The target is methylated-DNA--[protein]-cysteine S-methyltransferase from Propionibacterium.

Target sequence: MITPPDLRHCRLGTSFGQLVAVARSSGGTQGLSALFGVDPGEELGVGQLGEQVTPGSDPLLASVATQLDEYFAGERRGFTVPLSPAGSDFERHVWTMVARVPYGTTASYGEIAEQLGNRGLARGVATAIARSPISVIVPCHRVVRSDGSLSGSARGIERRRALLELESHALDSQGSADATRMAP

Starting minibinder sequence: PSVELEMAMYQVAQVLGLPPSEAPTLENLERVREALRRRREKASPADRFLYEQLIKILDAAIAEKRAQ

A model of the two together, with the target as the first chain:
């Protein structure tokens, strides 16, 4: 896809590293189409991301930044960010199922495939999850192998482990006041 | 139903403490939109903007359902 005029992006510094957020406007609505980690100094191709803006100059991206800050502070468990990820029909359906995995929990690739109606889809599910354009808010870090291990590159595993640890720690802190959900 | 709508419905239900709906029926869409409109009236400016974008997605889905 060549840069459509309805895209723009920004860089967001977080306690978990730098993220790039991409917003898309289409048909009178706006949504986040991508959110992904980058290394410091990593060059971004402009063709897929639209114009670079500052978060404060774009109301959608400013609001996303605020909700992410709250999430990384352990103060937010759910997002109210409109999402518009690009992908095949299958990929987008997988990401919808992934979005249903609750904060502080995990699901296996096979369990997601079963929700799609066929456990034989697990390999396709894993591929779609690896291709998710929206990290954190679509909680791909919550989807793990059946033995609980994480798949992917070492950097990807490190980032997902950190997100799972953040969510577990936040529940433990609140769980001191509400032991029902966290007590086995 | 579109991915945008399905994701919006789940996000809103989780944030509002509503039970997840099995299908985006006209009744369920209208119920979620009304709950979000009420939350919007007390929201910060940043949250209000996001709620308005989600409401636009719901408006389109409701209009589509009413045309069927």
């Amino acid at each position: 896809m060549i840069t459509p005029p309805d895209l723009r992006h920004c860089r967001l510094g977080t306690s978990f590293g730098q993220l790039v957020a991409v917003a898309r406007s289409s048909g009178g609505t706006q949504g986040l189409s991508a959110l992904f980690g980058v290394d410091p100094g990593e060059e971004l191709g402009v063709g897929q991301l639209g114009e670079q803006v500052t978060p404060g100059s774009d109301p959608l991206l400013a609001s996303v930044a605020t909700q992410l800050d709250e999430y990384f502070a352990g103060e937010r468990r759910g997002f109210t960010v409109p999402l518009s990820p690009a992908g095949s029909d299958f990929e987008r359906h997988v990401w919808t199922m992934v979005a249903r995995v609750p904060y502080g929990t995990t699901a296996s690739y096979g369990e997601i495939a079963e929700q799609l109606g066929n456990r034989g889809l697990a390999r396709g599910v894993a591929t779609a999850i690896a291709r998710s354009p929206i990290s954190v808010i679509v909680p791909c870090h919550r989807v793990v192998r059946s033995d609980g291990s994480l798949s992917g590159s070492a950097r990807g595993i490190e980032r997902r482990r950190a997100l799972l640890e953040l969510e577990s720690h936040a529940l433990d802190s609140q769980g001191s006041a509400d032991a029902t959900r966290m007590a086995p | 139903p579109s991915v945008e709508l399905e994701m919006a419905m789940y996000q809103v239900a989780q944030v509002l403490g509503l039970p997840p709906s099995e299908a985006p029926t006209l009744e369920n869409l209208e119920r979620v939109r009304e709950a979000l409109r009420r939350r919007r009236e007390k929201a910060s400016p940043a949250d209000r903007f996001l709620y308005e974008q989600l409401i636009k997605i719901l408006d389109a889905a409701i209009a589509e359902k009413r045309a069927q």

All structures and changes in binding reported here are predicted, not measured.

## Design 1: Y51L+Q53R

The predicted outcome of Y51L+Q53R is a large loss in target engagement. In the starting binder, Y51 and Q53 of helix 3 rest against target T80 and P82, respectively. The variant cannot be placed reliably, so neither substitution can be singled out, and the starting sequence remains the working design.

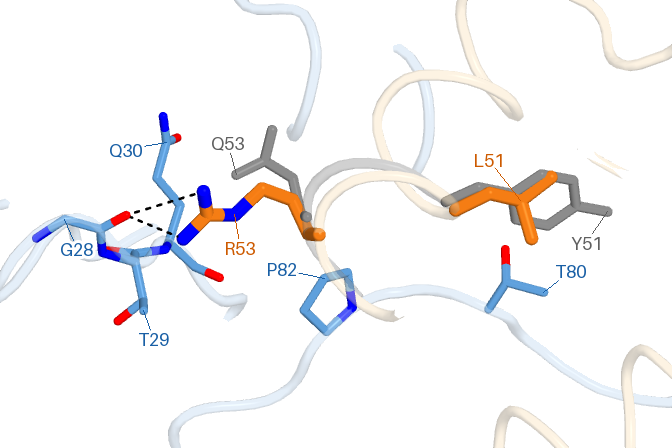
Y51L+Q53R near target Q30, T80 and P82, with old side chains in gray, new ones in orange and target residues in blue. In every panel, a dashed line is a polar contact in that particular model; some don't hold up in repeat predictions, and the text doesn't count them.

## Design 2: V3D+E4Q

Binding after V3D+E4Q is predicted to be much weaker. On binder helix 1, V3 contacts target P85 and R92, while E4 hydrogen-bonds to target S84. No dependable complex emerges for the variant. A carboxylate beside the nonpolar proline ring may be costly, although the lost charge at position 4 could also matter.

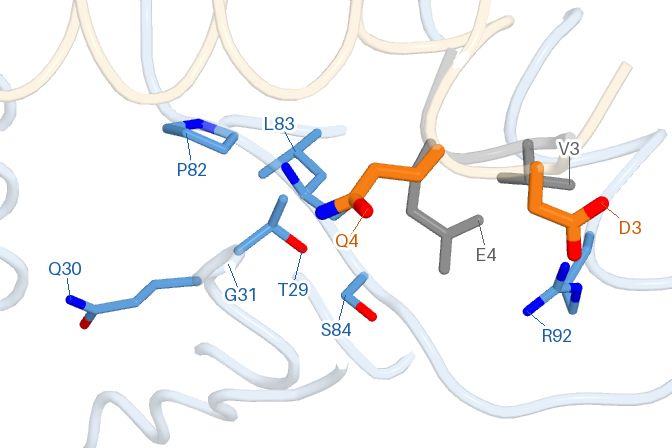
V3D+E4Q overlaid on the working design's pose, near target S84 and R92.

## Design 3: P20V+A60R

In terms of modelled binding, P20V+A60R improves on the working design. Neither original residue holds a persistent target contact, nor does the new V20 in the binder loop. R60, however, reaches from helix 3 to hydrogen-bond with the backbone of target G27. This added anchor plausibly explains the gain, even as binder L50 loses contact with target T80. Both substitutions are carried forward.

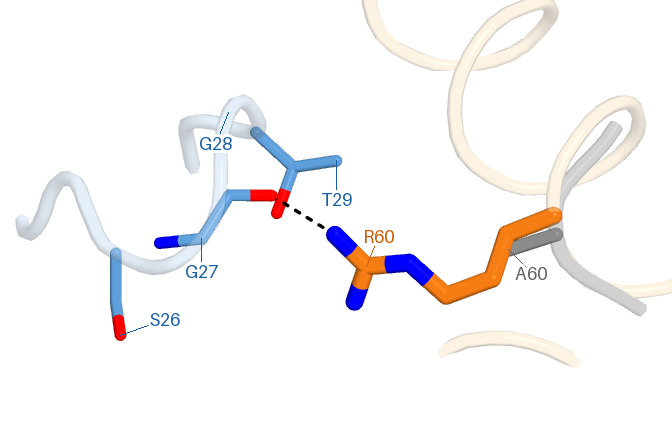
A60R beside target S26, G27, G28 and T29.

## Design 4: Q11R+V15S

Variant Q11R+V15S shows a large loss in computed affinity. Binder Q11 lies against target F79 and hydrogen-bonds to the V81 backbone, and binder V15 touches target T80. The variant's placement is uncertain. Arginine may be too long to reproduce the amide's bond, and serine offers less nonpolar surface than valine.

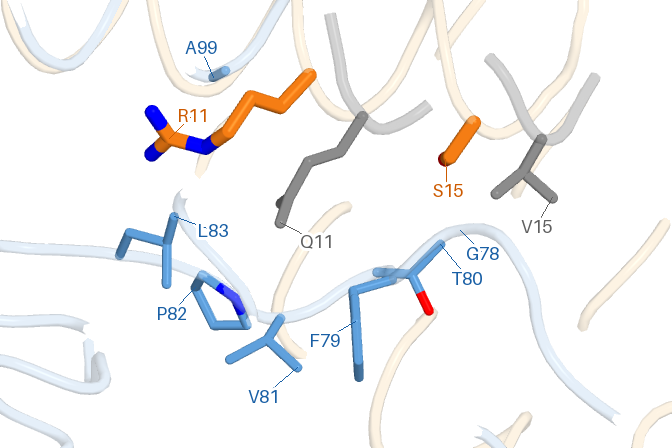
Q11R+V15S overlaid on the working design's pose, near target F79, T80 and V81.

## Design 5: M7Q+L54Q

The expected consequence of M7Q+L54Q is greatly weakened binding. Binder M7 sits among target L83, P85, W95 and T96, while binder L54 covers target T80 and P82. The variant has no convincing bound arrangement, probably because polar amides are costly to bury against these largely nonpolar surfaces.

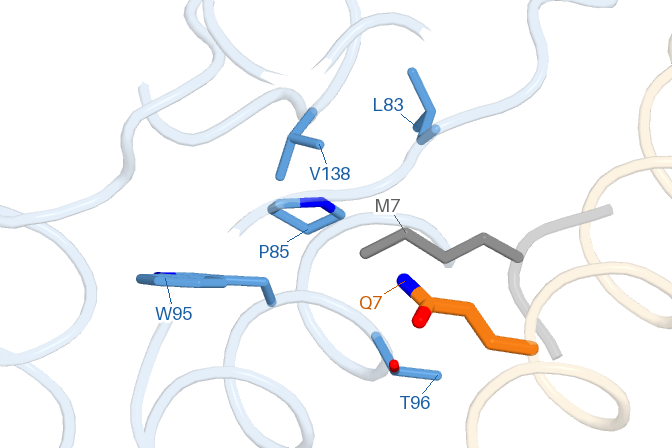
M7Q overlaid on the working design's pose, among target L83, P85, W95 and T96.

## Design 6: M7F+L50S

For target engagement, the predicted outcome of M7F+L50S is a large improvement. Binder F7 keeps the methionine's contacts and extends to target A99 and V138. Binder S50 exchanges the leucine's packing against target S63 and Q67 for a hydrogen bond to S63 and contact with T80.

Nearby, the binder's A46 backbone and D47 gain hydrogen bonds to target Q67 and T80, respectively, while binder V15 loses its T80 contact. Fuller hydrophobic packing, a better polar network or both could be responsible. The pair enters the working design.

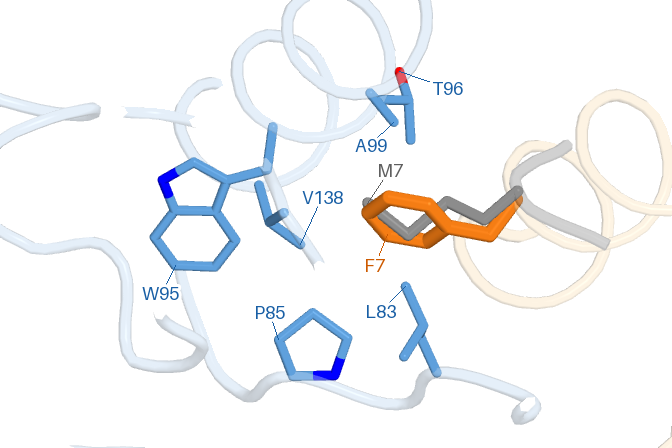
M7F among target L83, P85, W95, T96, A99 and V138.

## Design 7: F49Y+S50G

Modelled binding after F49Y+S50G is weaker. On binder helix 3, Y49 retains the phenylalanine's contacts with target P59 and L60 but loses Q30. G50 cannot make the serine's hydrogen bond to target S63 and only grazes T80 and P82. Either loss could account for the decline.

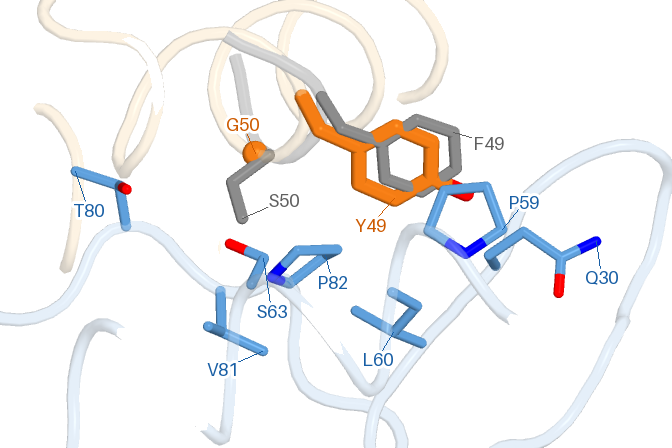
F49Y+S50G near target Q30, P59, L60, S63 and T80.

## Design 8: E4L+E22I

In predicted binding, E4L+E22I is a step backward from the working design. Binder L4 still touches target S84 but lacks the glutamate's hydrogen bond, and binder E6 loses its bond and packing with target T96. Loop position 22 has no lasting target contact in either form, making E4L the likelier cause.

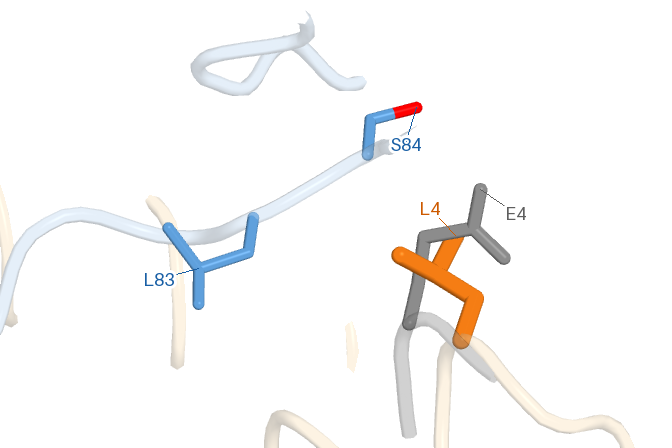
E4L beside target L83 and S84.

## Design 9: F49L+K56P

Variant F49L+K56P loses computed affinity for the target. Binder F49 spans target Q30, P59 and L60, whereas the smaller leucine retains only P59. Binder position 56 skims target G28 and T29 before and after, but proline may distort helix 3. New contacts, including a bond from binder S50 to target Q67, apparently do not compensate.

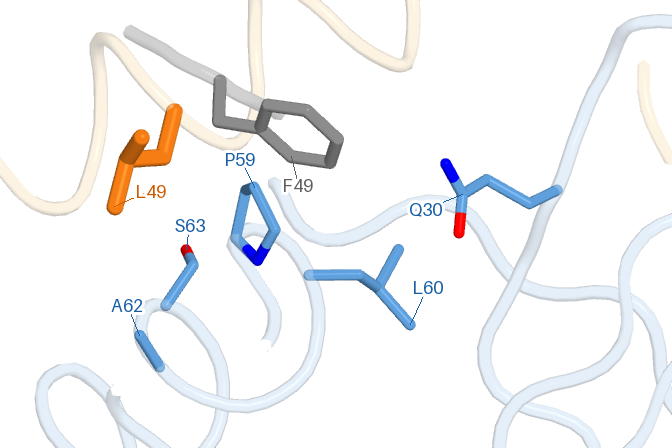
F49L near target Q30, P59 and L60.

## Design 10: E4A+D47H

The predicted consequence of E4A+D47H is sharply weakened binding. Binder E4 hydrogen-bonds to target S84, and binder D47 bonds to target Q67 and T80 while forming a salt bridge with R76. The variant finds no reliable position, consistent with alanine and histidine being unable to stand in for these carboxylates.

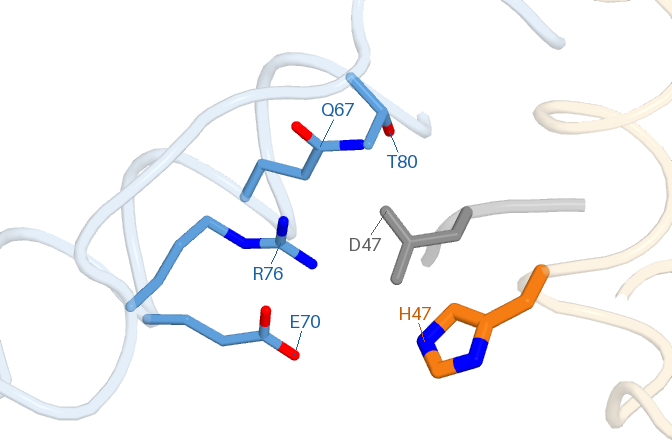
D47H overlaid on the working design's pose, near target Q67, E70, R76 and T80.

## Design 11: Y51Q+Q53F

The modelled outcome of Y51Q+Q53F is a large loss in engagement. Binder Q51 still meets target T80, and F53 stays against target Q30 and P82, but the ring cannot make the glutamine's hydrogen bond to the Q30 backbone. Bonds from binder Q11 to target F79 and from binder A46 to target Q67 also disappear, suggesting a wider loosening of the interface.

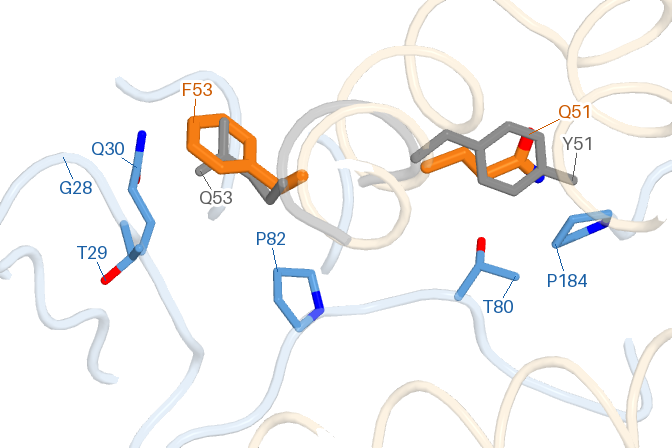
Y51Q+Q53F near target Q30, T80 and P82.

## Design 12: S50G+E52D

Binding after S50G+E52D is expected to be weaker. Glycine again removes the bond to target S63 and most contact with T80, and binder I57 parts from target T29. Binder position 52 has no stable target contact either way. As in design 7, the loss may reflect the missing hydroxyl or glycine's tendency to destabilize helices.

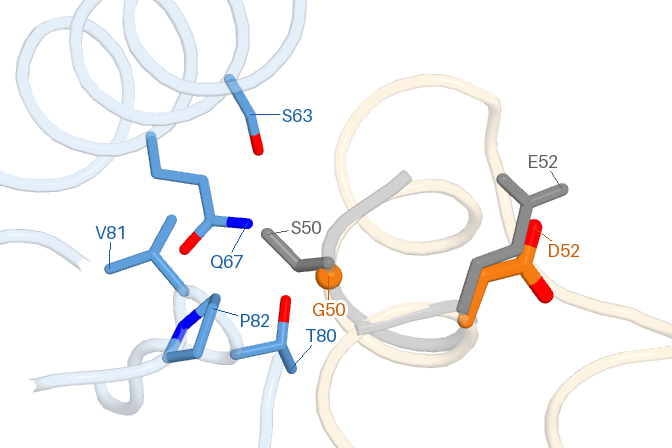
S50G+E52D with target S63, Q67, T80 and P82.

## Design 13: S50H+L54T

For computed binding, S50H+L54T is a long step backward. Binder S50 and L54 together engage target S63, T80 and P82, and the variant yields no trustworthy complex. Histidine may fit poorly in the serine's site, while threonine is shorter and more polar than leucine; the two effects cannot be separated.

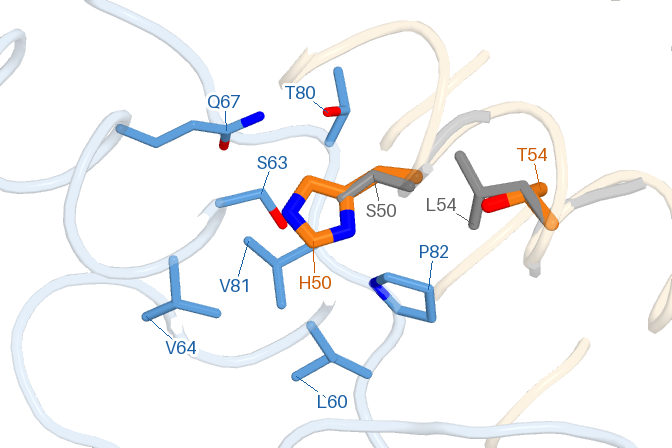
S50H+L54T overlaid on the working design's pose, near target S63, Q67, T80 and P82.

## Design 14: Y10I+Y51I

Variant Y10I+Y51I shows a gain in predicted affinity. Binder I10 keeps the tyrosine's contacts with target A99 and R100 and adds T96, while I51 stays on target T80. Binder Q11 and V15 gain contacts with target L83 and G78, and binder Q14 bonds to the target A99 backbone, although binder A46 and S50 lose their bonds to target S63.

The smaller side chains may let helix 1 settle closer, and both are carried forward. Tolerance of I51 also hints that changing Q53 contributes to the losses in designs 1 and 11.

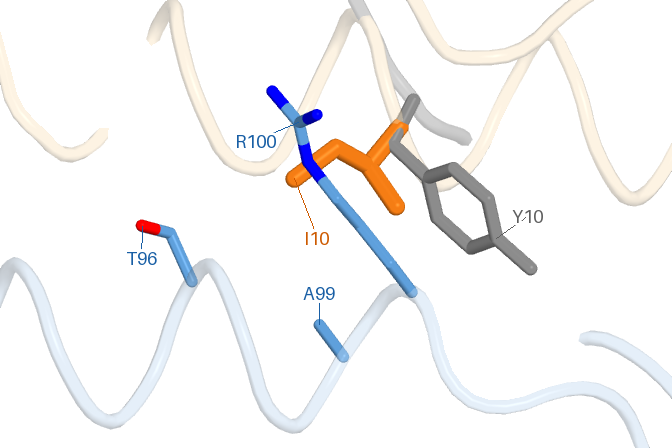
Y10I beside target T96, A99 and R100.

## Design 15: A13G+L58M

The expected consequence of A13G+L58M is roughly preserved binding. Neither binder position consistently touches the target, before or after. Binder S50 trades bonds with target Q67 and T80 for one with S63, suggesting that this polar site allows alternative partners. The working design is unchanged.

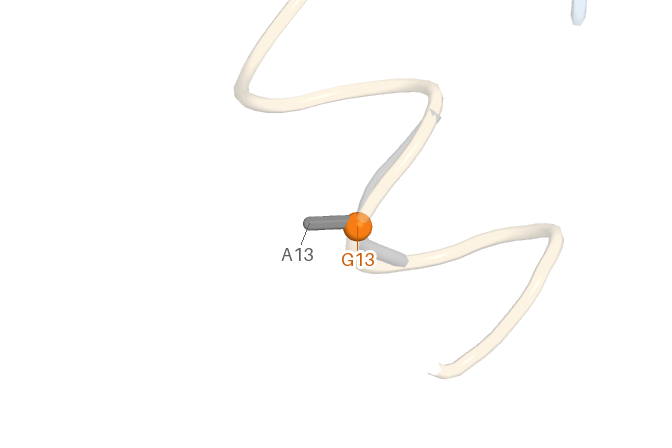
A13G, with no target residue close enough to be drawn.

## Design 16: F7M+S21D

The predicted outcome of F7M+S21D is essentially no change in engagement. Binder M7 retains target L83, W95 and T96 but gives up P85, A99 and V138, while binder V3 picks up P85. Loop position 21 only brushes target R100 in either form. Methionine thus appears adequate here, which cautions against crediting design 6 to phenylalanine alone. Neither substitution is kept.

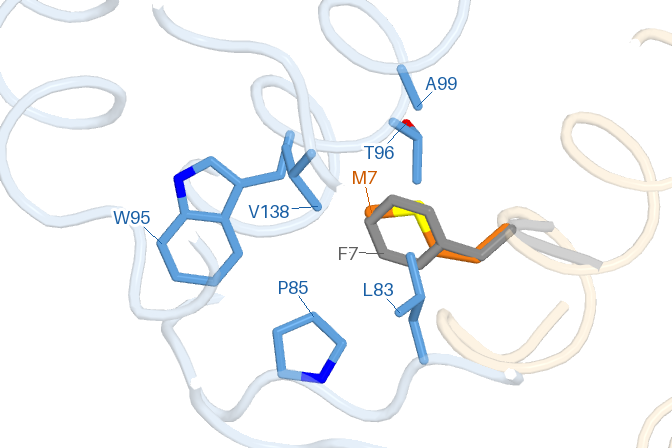
F7M among target L83, P85, W95, T96, A99 and V138.

## Design 17: S21D+K56A

Computed binding after S21D+K56A is about the same. Binder position 21 remains marginal to target R100, and A56 keeps a faint contact with target T29 while losing that with G28. Both positions appear peripheral, and the substitutions are not adopted.

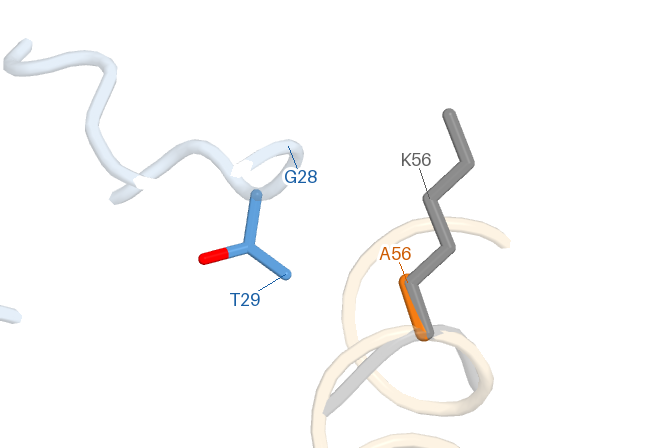
K56A beside target G28 and T29.

## The final design and what the target favors

The best overall is design 14, which carries M7F+Y10I+P20V+L50S+Y51I+A60R and is predicted to bind far better than the starting sequence, through a confidently modelled interface.

Final sequence: PSVELEFAMIQVAQVLGLPVSEAPTLENLERVREALRRRREKASPADRFSIEQLIKILDRAIAEKRAQ

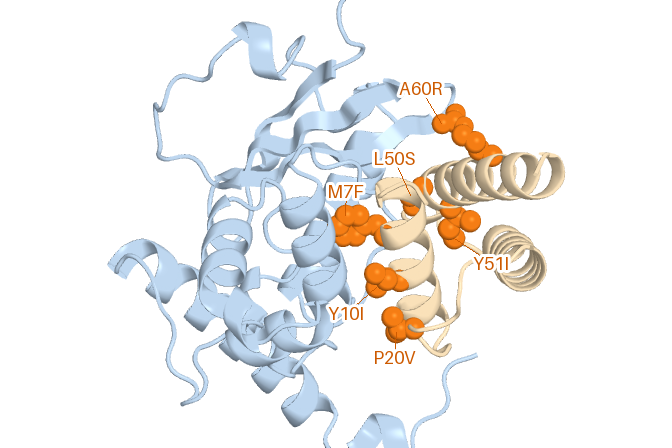
The whole final complex, with the target in pale blue, the binder in pale orange and side chains that differ from the start as orange spheres.

Because substitutions come in pairs, preferences at single positions are inferences. On binder helix 1, the predictions favor phenylalanine or methionine at 7 for the patch around target L83 and W95, and compact, nonpolar isoleucine at 10. Around them, binder E4 hydrogen-bonds to target S84, and Q11 and Q14 bond to the target backbone.

On binder helix 3, they favor a carboxylate at 47 facing target R76, phenylalanine at 49 against target P59 and L60, and a small hydroxyl side chain at 50. Nonpolar I51 and L54 cover the target's T80 to P82 stretch, while Q53 and R60 bond to its backbone at Q30 and G27.

The predictions disfavor variants that put polar residues at the binder's packing positions 3, 7, 15 or 54, replace the hydrogen-bonding side chains at 4, 11, 47 or 53, or introduce glycine at 50 or proline at 56.